The target is a DUF2528 family protein from Oxalobacteraceae, possibly a single domain of it. Its binding site combines a largely acidic loop with neighboring helices and the edge of a strand. The binder is a 118-residue nanobody, numbered sequentially along its chain rather than by an antibody scheme.

Target: MSNWTRYTLTYDDTCSDVVVDVREPASAETVALCTEINGFWSGADERIKEADGDVVLAVLEMLCRRALYEDLTSLNALHDFTVRGVEGWPLLDGSEGIKLVSTERIEFDGDVSVETEPVGDVA

Starting nanobody: EVQLVESGGGLVQAGGSLRLSCAASGSISSYSSMRWYRQAPGKQRELVASISSTGYIDYVDSVKGRFTISRDNAENTLYLQMNSLKPEDTAVYYCWDYRYGPGASEYWGQGTQVTVSS

A model of the two together, with the target as the first chain:
């Protein structure tokens, strides 16, 4: 029986959460999958360096950003990653060892302030 | 466009063996995740076996120890070796290929009939 680890990733700028289950994160199989995912996108070496050599963490941090962006653009990141498919990503329905469990949509409910100034001739 | 063509189905007596093949047009890459599904008459299509892009293999419990999934990237072919066949294995077997490289897409084969007589 495989053991799963639940990661809650919080994008610091918005405090939005993405929850991901990963099958046996230290296993050779999971590391190989994450190495493949990380290698599809440019910047692979830098992401691994920033994650202190942990390619699973590198991929999960990238997934957090990508899933939040997907929710902004398609409004259904969960469906897109687990059913429809997203370029560079296996289906995240758990069948390959990564399951996207939930995303917290970014909300734009903060205050807006206004400043004005006259400007010269405008083209 | 990827085309998948299954072959190797047929009629076999219980306890017998069959080997299914699924020939893919174009290269099977490191970004190709493949599966066998089956659908018996009047039933929903169900997953039978999967092989990830990195070689991780999984099976539905009812076929564990009897079926073996494999793939040959040089021949662009997915296989399902089916041993110790039972009448309940009777179904149309479908090849599925999910390619998550550029332009991520899933592809289905046409299916091949497997009939296991008692």
């Amino acid at each position: 029986m495989s053991n799963w680890t639940r990661y809650t990733l919080t994008y610091d700028d918005t405090c939005s959460d993405v929850v991901v289950d990963v099958r046996e994160p230290a296993s050779a199989e999971t590391v190989a999958l994450c190495t493949e995912i990380n290698g599809f996108w440019s910047g692979a070496d830098e992401r691994i360096k920033e994650a202190d050599g942990d390619v699973v963490l590198a991929v999960l941090e990238m997934l957090c950003r990508r899933a939040l962006y997907e929710d902004l653009t398609s409004l259904n990141a969960l469906h897109d990653f687990t059913v429809r498919g997203v370029e560079g990503w296996p289906l995240l329905d758990g069948s390959e060892g990564i399951k996207l469990v939930s995303t917290e949509r970014i909300e734009f409910d903060g205050d807006v302030s206004v400043e004005t100034e006259p400007v010269g001739d405008v083209a | 466009e990827v085309q998948l063509v299954e072959s190797g189905g047929g009629l076999v007596q219980a306890g017998g063996s069959l080997r299914l093949s699924c020939a893919a047009s174009g290269s099977i890459s490191s970004y190709s995740s493949m599966r066998w599904y089956r659908q018996a008459p009047g039933k929903q299509r169900e997953l039978v076996a999967s092989i990830s892009s990195t070689g991780y293999i999984d099976y539905v419990d009812s076929v564990k120890g009897r079926f073996t999934i494999s793939r040959d990237n040089a021949e662009n072919t997915l296989y399902l070796q089916m041993n110790s066949l039972k009448p309940e294995d009777t179904a149309v077997y479908y090849c599925w290929d999910y390619r998550y490289g550029p332009g991520a897409s899933e592809y289905w084969g046409q299916g091949t009939q497997v009939t296991v007589s008692s």

All structures and binding changes here are computed predictions, not measurements. Each variant is compared with the template, the best design up to that point.

The S30R variant shows sharply reduced predicted binding. The binder's S30, in CDR1, only grazes the target's E36, and with arginine there the complex cannot be modelled reliably. A positive charge near a glutamate might look attractive, and the contacts do not explain the loss.

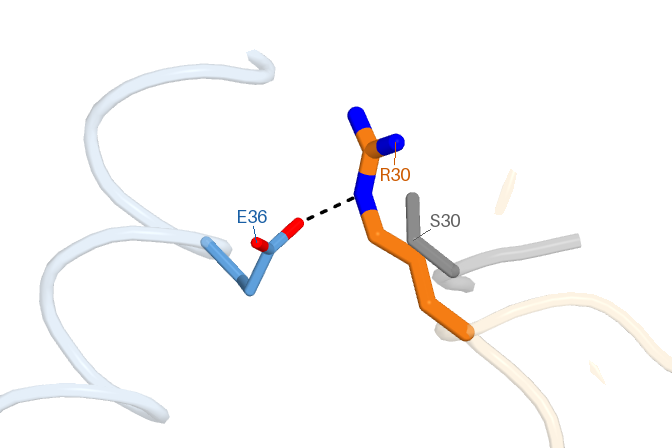
S30R beside the target's E36, with the old side chain gray, the new one orange and target residues blue. Here and below, any dashes link polar atoms that lie close in one sampled model; the description keeps to bonds found in a majority of the models.

If Y98S is applied, predicted binding drops steeply. This CDR3 tyrosine lies against the target's G85, P90 and L91 and hydrogen-bonds to the backbone of V86 and W89. Serine yields no dependable pose, probably because it is too small to cover that stretch of loop.

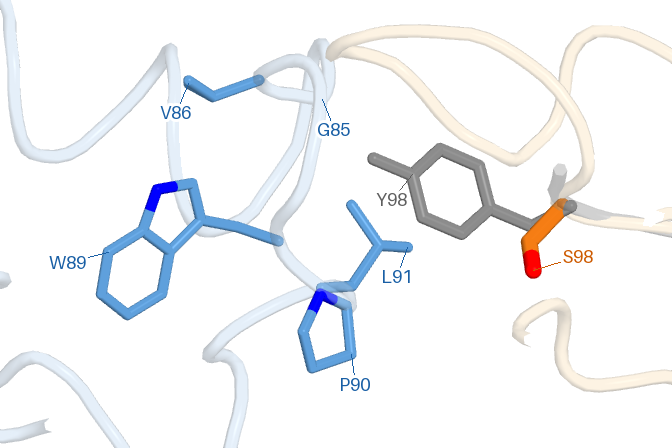
Y98S laid onto the template's pose, with the target's G85, V86, W89, P90 and L91.

Should S30L be made, recognition of the target is expected to continue essentially unaltered. Leucine rests against the target's E36 more fully than serine does, and the binder's Y31 and S50 gain hydrogen bonds to the target backbone, to no net benefit. Position 30 thus accepts some bulk, which suggests that arginine's trouble lies in its charge or reach.

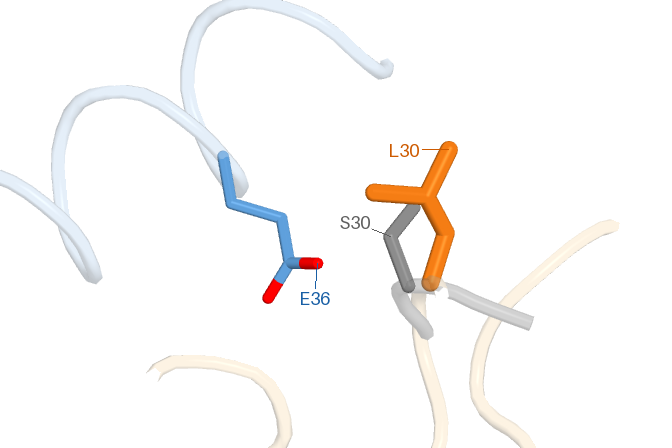
S30L next to the target's E36.

For binding to the target, Y56F is predicted to be beneficial. This CDR2 ring keeps its contacts with the target's R23 and E29 and adds G97. Nearby, the binder's S53 switches its hydrogen bonding from the target's E36 to E96, while Y31 loses the target's F40. Removing the hydroxyl may let the ring settle more closely. Y56F enters the template.

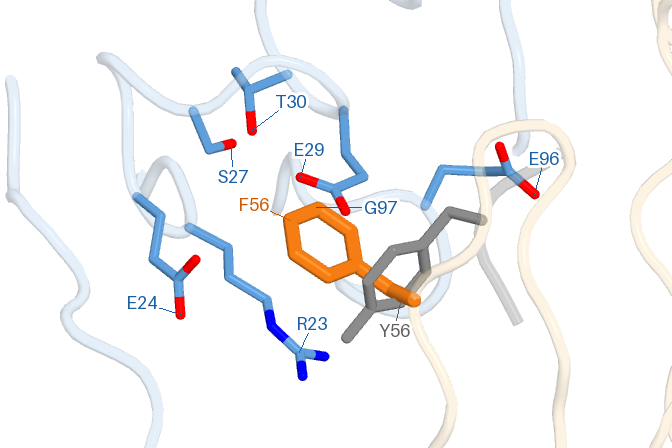
Y56F among the target's R23, E29, E96 and G97.

The I57L variant shows reduced predicted binding. The binder's I57, in CDR2, only brushes the target's R23, and leucine makes no lasting contact. The binder's T54 also loses its hold on the target's E29, so the effect may be indirect, through a shift in CDR2.

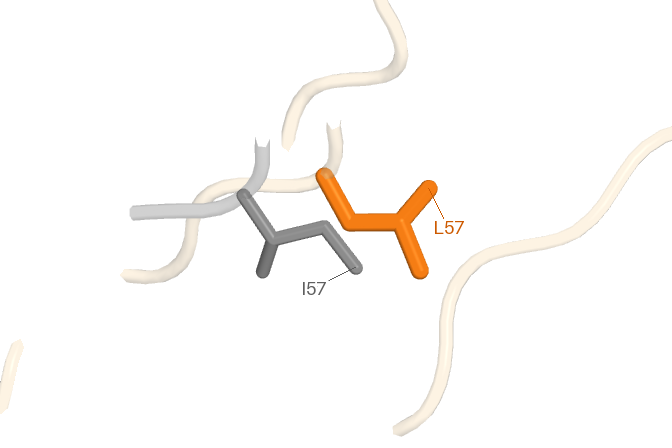
I57L, with no target residue close enough to be drawn.

If Y100D is applied, predicted binding falls a long way. This CDR3 tyrosine leans on the target's W89 and P90, and its backbone hydrogen-bonds to that of G88. The aspartate variant has no reliable placement. It likely suffers both from losing the ring and from bringing a negative charge toward the target's E36.

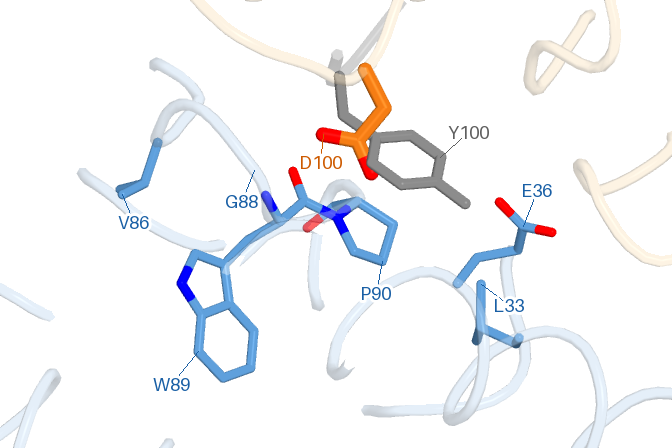
Y100D laid onto the template's pose, with the target's E36, G88, W89 and P90.

Should S53R be made, recognition is expected to deteriorate severely. In the template, this CDR2 serine hydrogen-bonds to the target's E96 through both side chain and backbone. With arginine, no convincing complex emerges. Although the charge complements the nearby glutamates, the space probably suits only a short side chain.

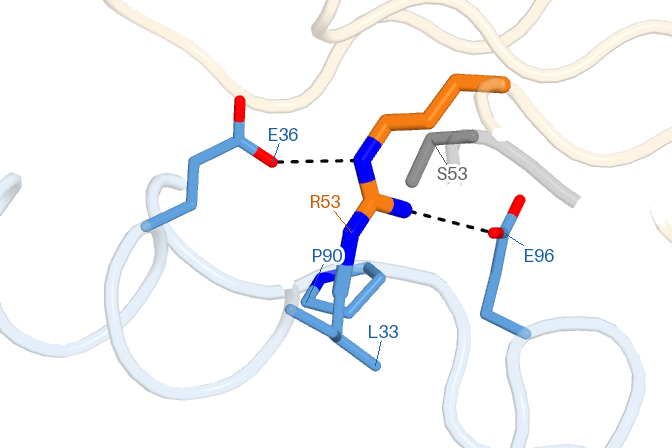
S53R with the target's L33, E36, P90 and E96.

For binding to the target, F56M is predicted to be detrimental. Methionine keeps the target's R23 and touches E96, but gives up E29 and G97. The salt bridge from the binder's D58 to R23 also disappears. A flat ring seems to fill this spot better than a flexible chain, and F56 stays.

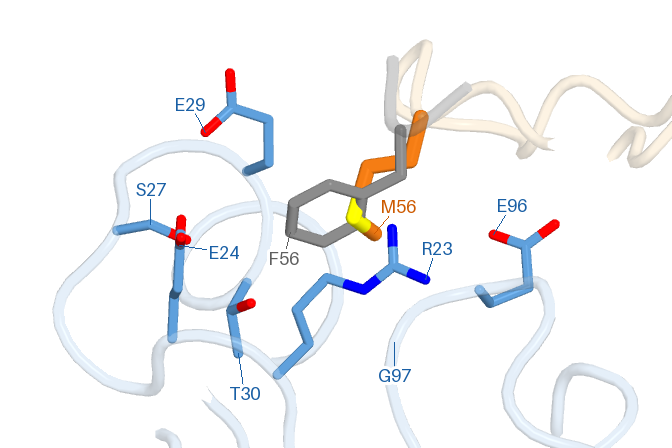
F56M among the target's R23, E29, E96 and G97.

The E106Q variant shows improved predicted binding. The CDR3 glutamate has no persistent contact, whereas glutamine hydrogen-bonds to the backbone of the target's V83 and R84. Its amide can donate to backbone carbonyls, as a carboxylate cannot, and shedding a negative charge may also help against this acidic surface. The binder's S53 returns from the target's E96 to E36, and Y31 regains the target's F40. The template now carries Y56F and E106Q.

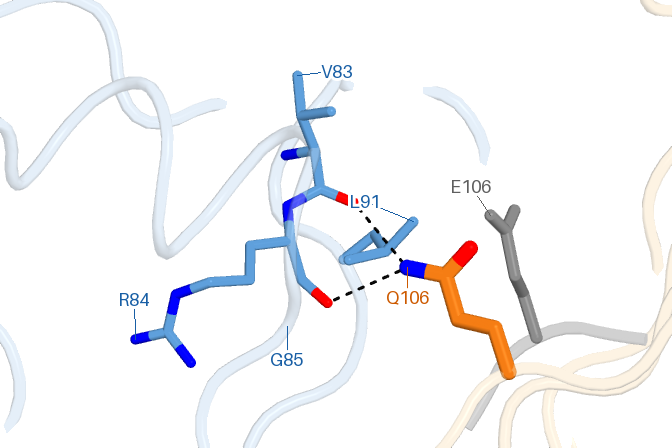
E106Q beside the target's V83, R84, G85 and L91.

If G101H is applied, predicted binding stays about flat. The CDR3 glycine skims the target's F40, E87 and G88. Histidine sits against F40, but the binder's Y31 loses that same residue, so the variant may simply trade one contact for another.

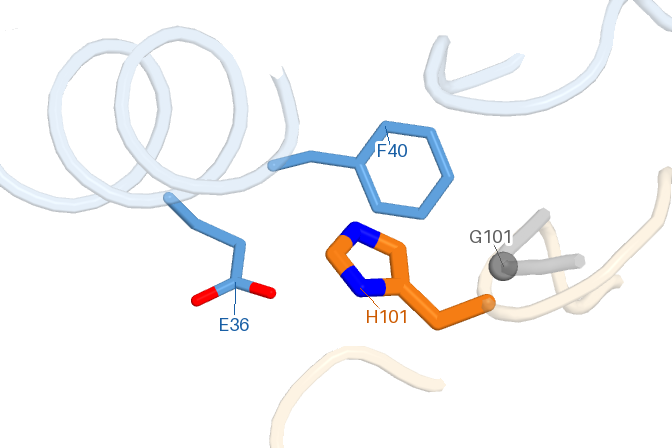
G101H with the target's E36 and F40.

Should Y98F be made, recognition is expected to remain much the same. Phenylalanine preserves the contacts with the target's G85, P90 and L91 but drops the hydrogen bonds to V86 and W89. Set beside Y98S, this points to the ring as the important part and the hydroxyl as dispensable. The template keeps tyrosine.

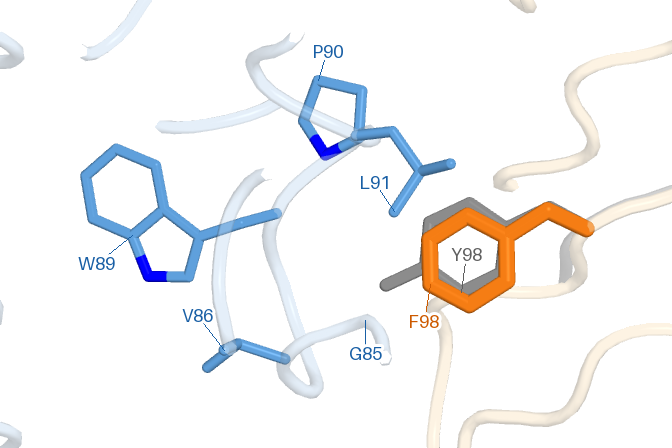
Y98F with the target's G85, V86, W89, P90 and L91.

For binding to the target, I57L is predicted to be neutral when retried on the template containing Q106. Leucine again gives up the faint contact with the target's R23, and the binder's F56 loses contact with the target's E96. The edit's cost appears to depend on its background, and it helps in neither case.

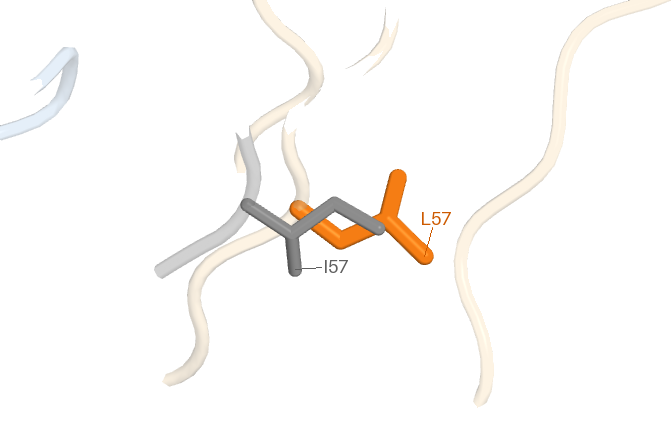
I57L in the Q106 template, with no target residue near enough to be drawn.

The S50D variant shows weaker predicted binding. This CDR2 serine hydrogen-bonds to the backbone of the target's S95, which aspartate only just reaches. Besides losing that bond, the edit places a negative charge near the loop bearing the target's D93 and E96, a probable source of repulsion.

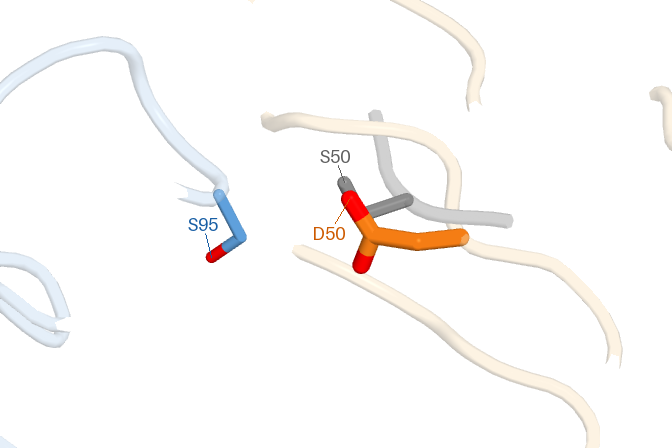
S50D next to the target's S95.

If S33H is applied, predicted binding goes down. The binder's S33, in CDR1, hydrogen-bonds to the target's E96. Histidine presses against P90 and E96 without forming that bond, suggesting that a small, well-placed hydroxyl is worth more here than added surface.

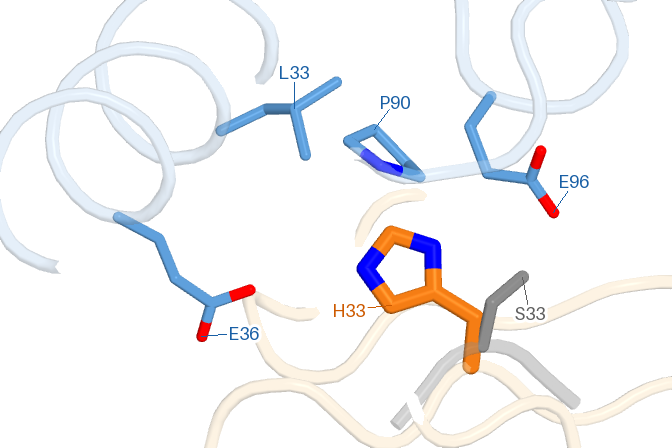
S33H with the target's L33, E36, P90 and E96.

Should P102Q be made, recognition is expected to improve. The CDR3 proline lies against the target's F40, while glutamine makes only a glancing contact with E87. The binder's A104 moves from the target's E87 onto G85 and V86, and Y100 loses a hydrogen bond to the target's E36. Since glutamine itself touches so little, the gain may come from freeing the backbone of proline's constraint and letting CDR3 reseat. P102Q joins the template.

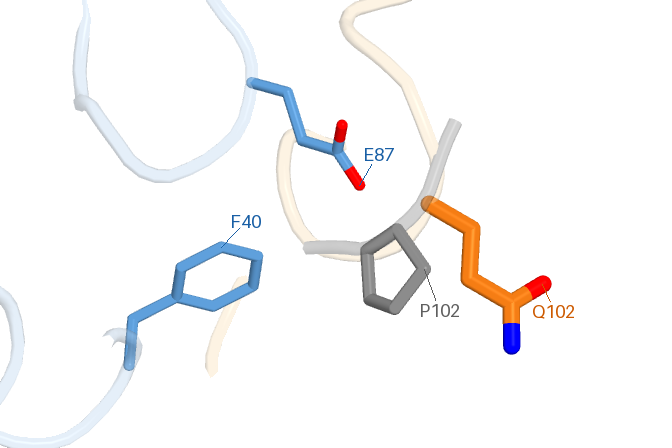
P102Q with the target's F40 and E87.

The best design overall combines Y56F, E106Q and P102Q. It is predicted to bind far better than the starting nanobody, though its modelled interface is only moderately certain.

Final nanobody: EVQLVESGGGLVQAGGSLRLSCAASGSISSYSSMRWYRQAPGKQRELVASISSTGFIDYVDSVKGRFTISRDNAENTLYLQMNSLKPEDTAVYYCWDYRYGQGASQYWGQGTQVTVSS

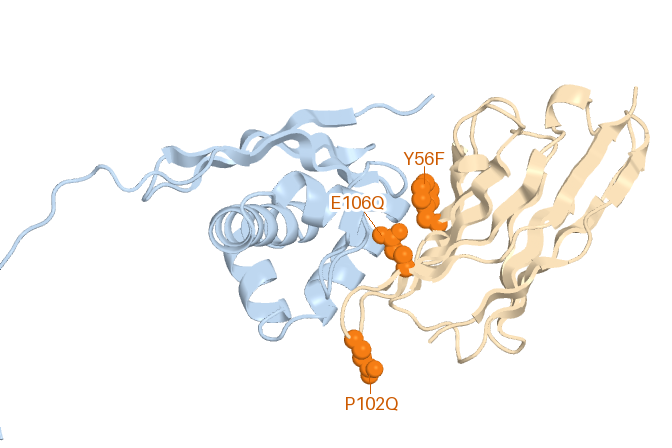
The whole final complex, with the target pale blue, the binder pale orange and the side chains that differ from the start as orange spheres.

The predictions favor a binder that covers the target's G85 to L91 loop with CDR3 aromatics: tyrosine or phenylalanine at 98, and tyrosine at 100. They also favor glutamine at 106, to bond with the backbone of the target's V83 and R84, and glutamine over proline at 102. In CDR2, phenylalanine at 56 best suits the target's R23 and E29. Small hydroxyl side chains are preferred at binder positions 33, 50 and 53, facing the target's E96, S95 and E36. The binder's R35 and D58 form salt bridges with the target's D93 and R23, and its Y31 and W96 contact the target's F40 and L91, though none of these is tested by an edit.

The predictions argue against removing the rings at binder positions 56, 98 or 100, against acidic residues at 50, 100 or 106, and against enlarging 33 or 53. Positive charge is no shortcut on this acidic site, since arginine at either 30 or 53 is predicted to be very costly.